The target is a GIY-YIG domain-containing protein from Roseobacteraceae.

Target sequence: MNWLQAITWSRAHTIYELTAERGARGVIPQERGFYAFCSGAGKPSPNRCLYVGIAVGKRGLHGRLGSYLRTSVTEKKAAAMKHRGKRLLSFARIKGLQGTGSATSNTMANDKFIHVSWALVPLEFKGAAAADSREYAFMLERALIDYYRPLYNTADWEADLALELDEDFIPEDVG

Starting binder sequence: MTVEELSKLSPSELFKLYRETKDELEAARREHGPDGPKDRELRALTDAIHEAFFDAMDRIRARQ

The predicted pose of the binder on its target:
Amino acid sequence: MNWLQAITWSRAHTIYELTAERGARGVIPQERGFYAFCSGAGKPSPNRCLYVGIAVGKRGLHGRLGSYLRTSVTEKKAAAMKHRGKRLLSFARIKGLQGTGSATSNTMANDKFIHVSWALVPLEFKGAAAADSREYAFMLERALIDYYRPLYNTADWEADLALELDEDFIPEDVG
Amino acid sequence: MTVEELSKLSPSELFKLYRETKDELEAARREHGPDGPKDRELRALTDAIHEAFFDAMDRIRARQ
């Protein structure tokens, strides 16, 4: 069994359940890991995947997913996003999934349909060199994209990941 | 390099080769653009190294 088949995904959580109450995001681990946004319930699979990513910074899965799980999403804010994957996912939350038979501006309904799952980084990749290398993040995310074929990790996915890695490595200011 | 030659390298060697090959690809793209004379070959090499790296990691995993 290859490492992709061995990933232990969390149960699927709706965006709604993670944003409806204060503290609901507390179930998201602080550790580094993978995450996948999917249409409908169930574990991530190639035919249902909207967006996959990797959280390698010091804020982990909790911090990375927080940037995706805004409680208020508007067309103006979505259109201004440089991160193409977040932009596409935000529009899916606002307008629904294209071709699903419902063109709705009901974000609550869309947030109850779009799910996210996460997983911790496999043990063989937790070594200091693997954990610290930007290139390991690119290699791992490419492998996830190749396997899951997500809709919103576009041809420019490397640029999106670079934006996230730059945010993860924001130097601590001393004044 | 062939798939067989790459399959003999360790994960560390494959990672180093991947970084060097990606650096060469980016340098070629800066000089000649994305469809320059070496782009196809360097892309194919990065693809092969990427596959070989995870194959090597899977072999290590299988021995544990």
């Amino acid at each position: 069994m290859n490492w992709l088949q061995a990933i232990t995904w969390s149960r699927a959580h709706t965006i709604y359940e993670l944003t409806a109450e204060r503290g609901a995001r507390g179930v998201i681990p602080q550790e580094r890991g993978f995450y996948a946004f999917c249409s409908g319930a169930g574990k991530p699979s190639p035919n249902r995947c909207l967006y996959v990513g990797i959280a390698v910074g010091k804020r982990g899965l909790h911090g990375r997913l927080g940037s995706y799980l805004r409680t208020s999403v508007t067309e103006k804010k979505a259109a201004a996003m440089k991160h193409r994957g977040k932009r596409l996912l935000s529009f899916a939350r606002i307008k629904g999934l294209q071709g699903t038979g419902s063109a709705t501006s009901n974000t609550m309904a869309n947030d109850k349909f779009i799910h996210v799952s996460w997983a911790l980084v496999p043990l063989e990749f937790k070594g200091a060199a693997a954990a610290d290398s930007r290139e390991y993040a690119f290699m791992l995310e490419r492998a996830l994209i190749d396997y899951y074929r997500p809709l919103y990790n576009t041809a420019d996915w490397e640029a999106d990941l670079a934006l996230e890695l730059d945010e993860d490595f924001i130097p601590e200011d001393v004044g | 390099m062939t798939v067989e030659e790459l399959s003999k390298l360790s994960p560390s060697e494959l990672f180093k080769l991947y970084r060097e090959t990606k650096d060469e690809l980016e340098a070629a793209r800066r000089e000649h653009g994305p469809d320059g004379p070496k782009d196809r070959e360097l892309r194919a090499l990065t693809d092969a190294i990427h596959e070989a790296f995870f194959d090597a990691m899977d072999r290590i995993r299988a021995r544990q």

All structures and effects on binding described here are computed, not measured.

## Step 1: K22F/D47E/F54P

With K22F/D47E/F54P in place, the binder is predicted to underperform the starting design, which remains the template for further substitutions. In the template, binder K22 (helix 2) and D47 (helix 3) form salt bridges with target E158 and R142, respectively. Binder F54 (helix 3) covers the target's hydrophobic W3, F125, M139, L140 and A143. The variant cannot be placed reliably. Proline may distort the helix, and F22 cannot form a salt bridge, but neither effect is isolated.

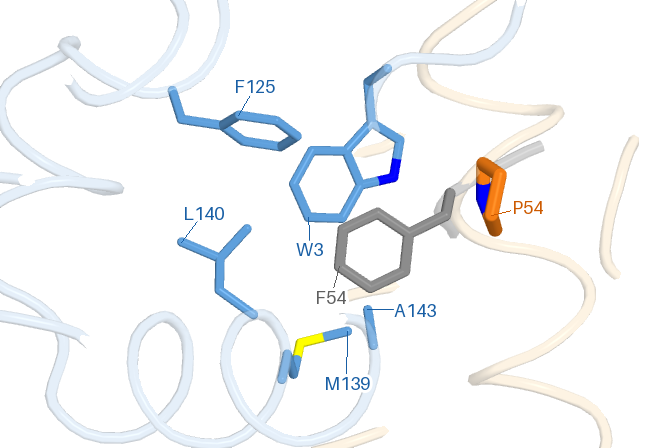
F54P overlaid on the template's pose, with the old side chain gray, the new one orange, and target W3, F125, M139, L140 and A143 blue. Throughout, dashed lines are the polar contacts of just the one model drawn; the text counts only contacts that most of the models share.

## Step 2: F53L/F54I/R61E

Introducing F53L/F54I/R61E is expected to lower binding, so the template stays. On helix 3, binder F53 rests against target Y136 and M139, while R61 pairs with target E124. The variant removes two aromatic rings and reverses the charge facing E124. Any of these changes could matter, and its binding mode is uncertain.

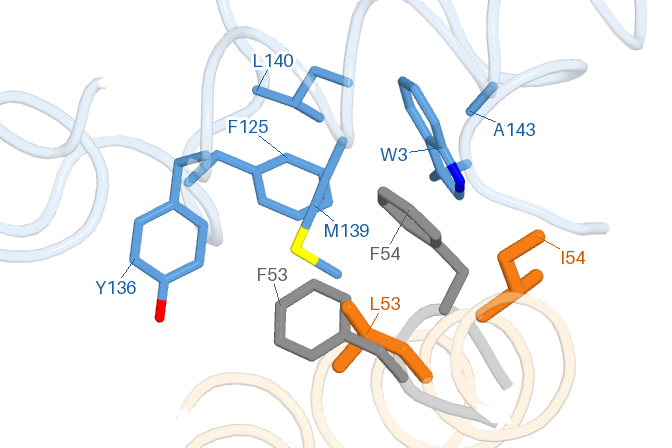
F54I and F53L overlaid on the template's pose, beside target W3, F125, Y136, M139, L140 and A143.

## Step 3: Y18F/H50N/F53Y

Here the binder carries Y18F/H50N/F53Y and falls behind the template in modelled binding. Binder Y18 (helix 2) originally lies against target E135 and M139. Binder H50 (helix 3) hydrogen-bonds to the target's M139 backbone and touches R142 and A143. The substitutions rearrange polar groups around M139, but without a dependable model of the complex the cause stays open. None is kept.

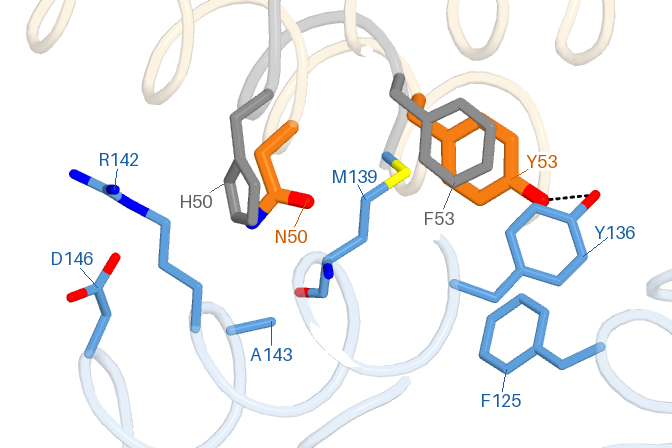
H50N and F53Y with target F125, Y136, M139, R142, A143 and D146.

## Step 4: F15V/R19A/F54V

For predicted binding, F15V/R19A/F54V is highly beneficial, and the variant becomes the template. On helix 2, V15 keeps target E135, Y136 and M139 while releasing S133, and A19 touches E135 as arginine did. V54 gives up the ring's broad hydrophobic contacts, and its backbone hydrogen-bonds to target W3.

Binder F53 now reaches target L140, and binder M57 gains W3 and Y136, although target E124 loses its M57 contact and R61 salt bridge. Smaller side chains may let the helices settle more favorably, but this step cannot divide the credit.

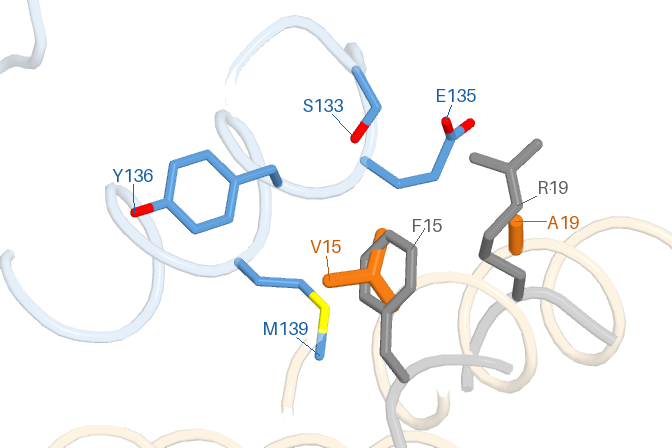
F15V and R19A with target S133, E135, Y136 and M139.

## Step 5: R61K

With R61K in place, the binder is predicted to fall far below the template. R61 now hydrogen-bonds to the backbone of target M1 and leans on W3 and E124. Lysine retains the latter contacts and adds a salt bridge with E124, but the M1 bond disappears, as does the bond from binder V54 to W3. Positive charge alone seems insufficient, and arginine's longer, forked side chain may secure the target's N-terminus. R61 stays.

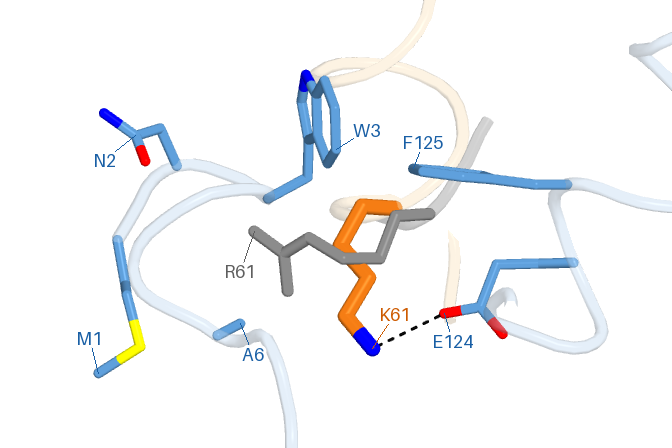
R61K with target M1, N2, W3, A6, E124 and F125.

## Step 6: V54E

Introducing V54E sharply lowers computed binding, so valine stays. Glutamate makes its own hydrogen bond to target W3 in place of the backbone one. Binder I60 gains target F125, and R61 gains A6 and an E124 salt bridge. However, binder V15, D58 and R61 lose contacts with M139, W3 and M1, respectively. A charge beside this hydrophobic patch is probably costly and may displace the helix.

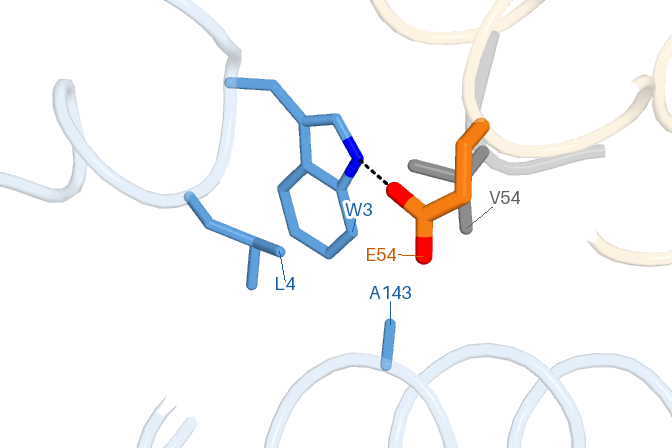
V54E with target W3, L4 and A143.

## Step 7: S12M

This binder carries S12M and is expected to bind less well than the template. S12, on helix 2, hydrogen-bonds to the backbone of A128 in a target loop, whereas methionine only grazes that residue. A small hydroxyl-bearing side chain appears to suit this loop better than a long hydrophobic one, and serine is retained.

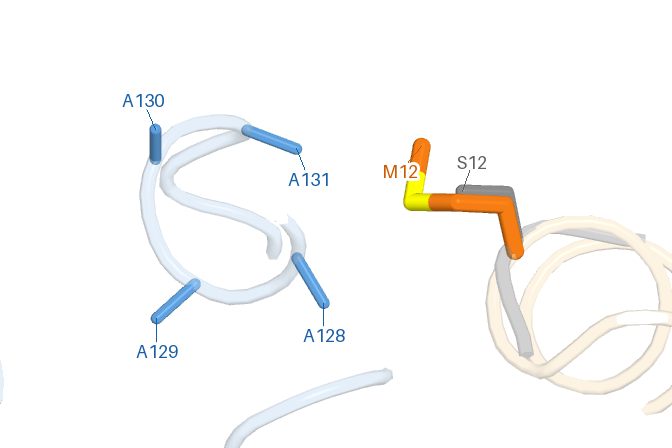
S12M with target A128, A129, A130 and A131.

## Step 8: V15F

For modelled binding, V15F is very harmful. Valine sits against target E135, Y136 and M139, and restoring phenylalanine leaves the binder without a well-defined placement. This reversal isolates one part of step 4 and supports keeping V15, plausibly because a ring is too bulky for the template's fit against the target helix.

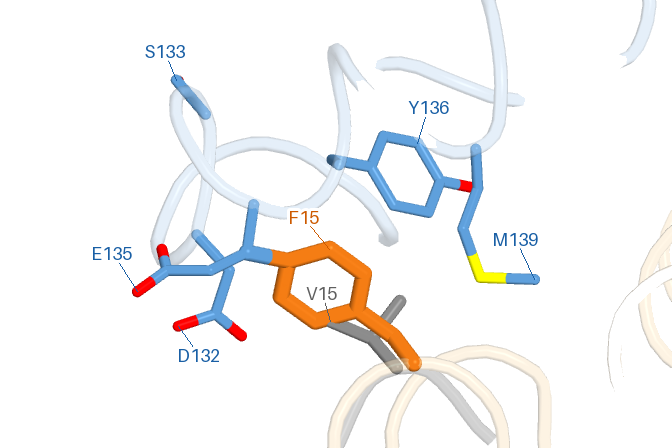
V15F with target D132, S133, E135, Y136 and M139.

## Step 9: F53V

With F53V in place, the binder is predicted to perform far worse than the template. F53 spans target Y136, M139 and L140, while the variant yields no trustworthy arrangement. Valine is probably too short to cover this hydrophobic surface, so the benefit of trimming a ring at position 15 does not transfer here. F53 stays.

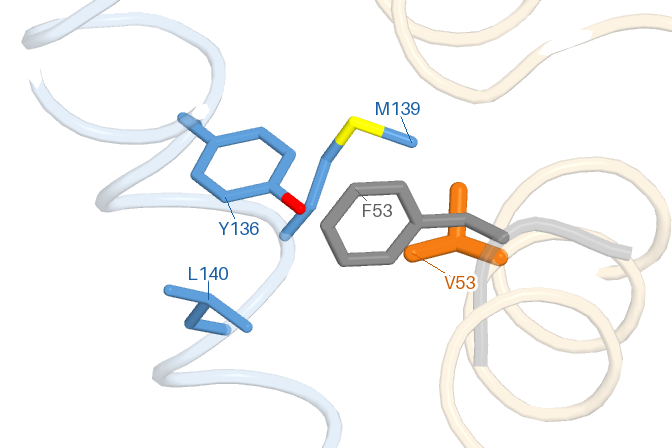
F53V with target Y136, M139 and L140.

## Step 10: H50Q

Introducing H50Q raises predicted binding, giving a new template. Glutamine preserves histidine's hydrogen bond to the target's M139 backbone and its contact with R142, but no longer presses against M139 and A143. A flexible amide may make the bond with less strain, though the contacts alone do not explain the gain.

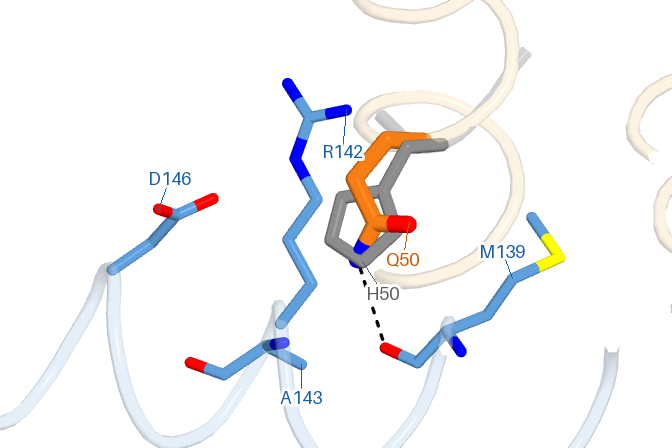
H50Q with target M139, R142, A143 and D146.

## Step 11: V15F/A19R

Here the binder carries V15F/A19R and trails the template badly in computed binding. F15 meets target E135, Y136 and M139 as valine does, but R19 has no lasting partner, whereas alanine touches E135. Binder S12 and V54 gain contacts, while Y18 loses target E135 and both P11 and M57 lose A128. Step 8 suggests F15 could account for the decline, leaving arginine's share unknown. Neither is kept.

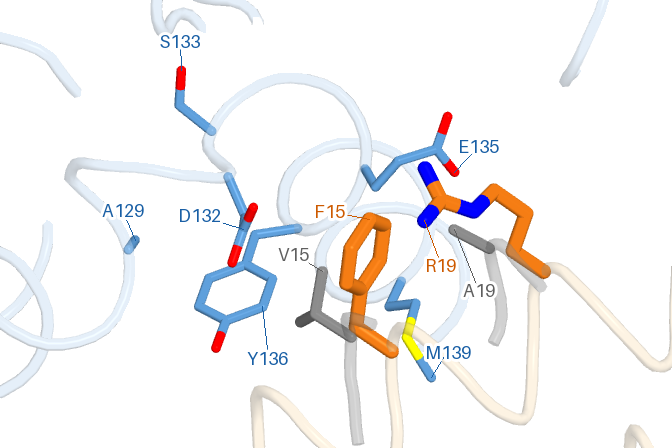
V15F and A19R with target A129, D132, S133, E135, Y136 and M139.

## Step 12: L14V

For predicted binding, L14V is essentially inconsequential, and the template keeps leucine. Either side chain on helix 2 only brushes target M139. Binder Y18 loses its contact with target E135 and its hydrogen bond to R142, and binder M57 loses A128. These interactions can apparently be given up at little cost.

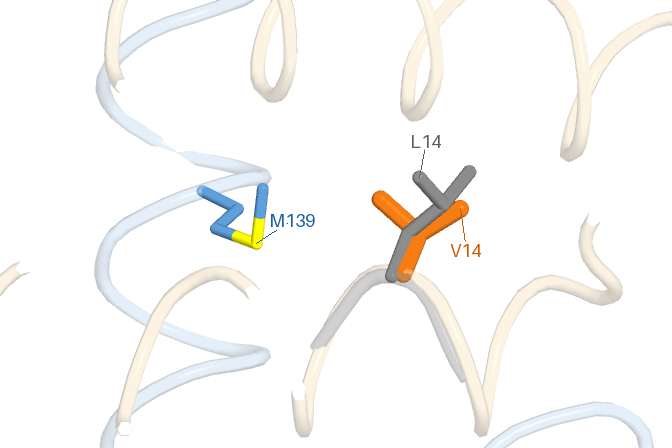
L14V with target M139.

## Step 13: R61Y

With R61Y in place, the binder is expected to underperform the template by a wide margin. Tyrosine lies against target W3 and A6, and binder F53 gains F125. Yet the losses again include the hydrogen bonds from binder position 61 to M1 and from V54 to W3. The parallel with lysine suggests that arginine supports this whole arrangement, and it is retained.

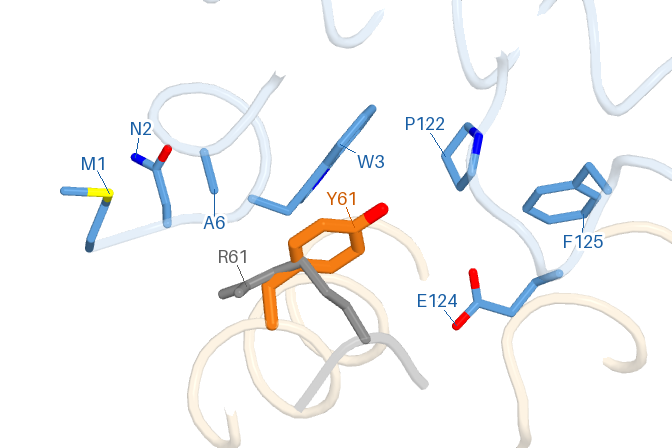
R61Y with target M1, N2, W3, A6, P122, E124 and F125.

## Step 14: A19L/I60F

Introducing A19L/I60F greatly lowers modelled binding, leaving the template unchanged. L19 still touches target E135, and F60, on helix 3, keeps target E124 while exchanging A128 for F125. Binder S12 gains hydrogen bonding to Y136, but P11 loses A128 and Y18 loses E135 and R142. Added bulk at either site may shift the binder, though neither substitution is tested alone.

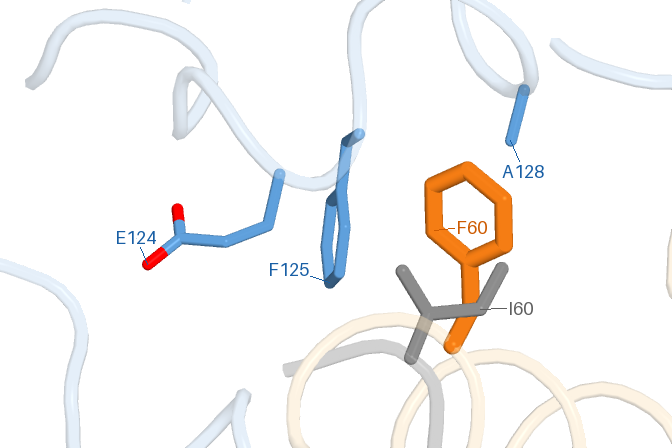
I60F with target E124, F125 and A128.

## Step 15: K22M

This variant carries K22M and is predicted to bind more weakly than the template. Lysine's salt bridge with target E158 disappears, and methionine finds no stable partner. Binder P11, Y18 and M57 also shed contacts. The missing charge pair is the simplest explanation, consistent with K22F in step 1, and K22 stays.

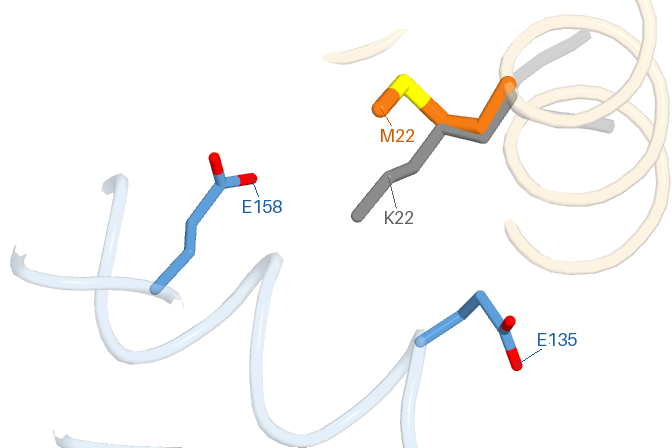
K22M with target E135 and E158.

## Step 16: T46L/I60L

For computed binding, T46L/I60L is beneficial, and both substitutions enter the template. Position 46, on helix 3, only skims target R142 before and after. L60 keeps target E124 and trades A128 for F125. Binder S12 and V15 gain target A129, while P11 and M57 release A128. Leucine may fit this edge better, but F60 reaches the same partners in step 14, so touching F125 is no guarantee of improvement. Either leucine could also help by favoring a helix.

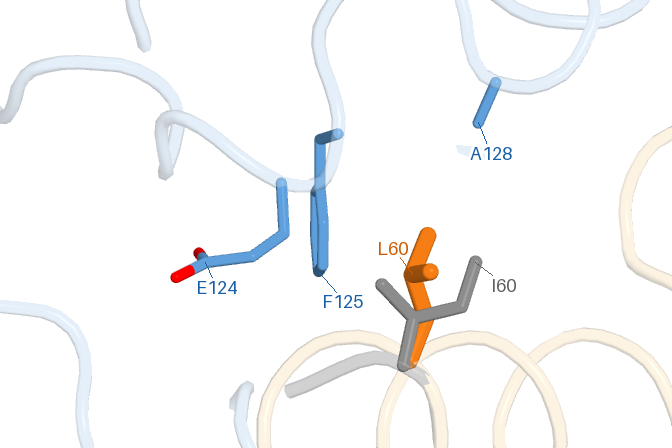
I60L with target E124, F125 and A128.

## The resulting design and the target's preferences

The best design carries F15V/R19A/T46L/H50Q/F54V/I60L. It is predicted to bind far better than the starting binder, with a confidently modelled interface.

Final binder sequence: MTVEELSKLSPSELVKLYAETKDELEAARREHGPDGPKDRELRALLDAIQEAFVDAMDRLRARQ

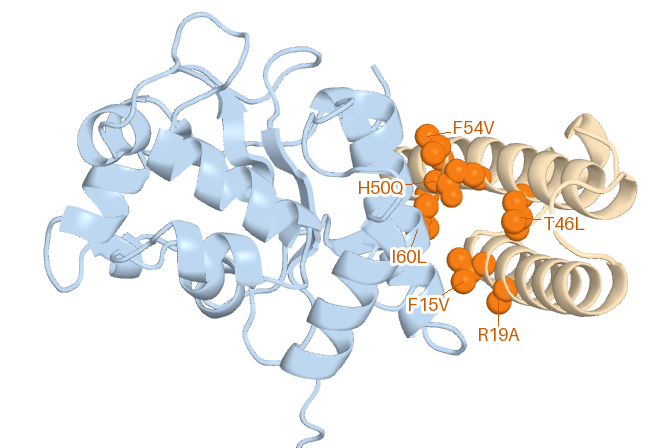
The whole final complex, with the target pale blue, the binder pale orange and side chains that differ from the start as orange spheres.

The predictions favor a binder whose helices 2 and 3 meet the target around Y136 and M139 with carefully sized hydrophobic residues: compact valine at 15 and a phenylalanine ring at 53. Binder M57 extends this surface to target W3 and F125. At the target's N-terminus, they favor arginine at 61, alongside hydrogen bonds to W3 from binder D58 and the V54 backbone.

Around that core, the preferred binder residues are polar: serine at 12 beside the target loop, glutamine at 50 for the M139 backbone, and lysine at 22 for E135 and E158. Binder Y18 and D47 engage target R142, although neither is varied alone. Likewise, A19, L46 and L60 are supported only in combinations.

The predictions argue against a ring at 15, a short side chain at 53, a negative charge at 54, methionine at 12 or 22, and lysine or tyrosine at 61. Proline at 54 and the pairing of L19 with F60 also warrant caution.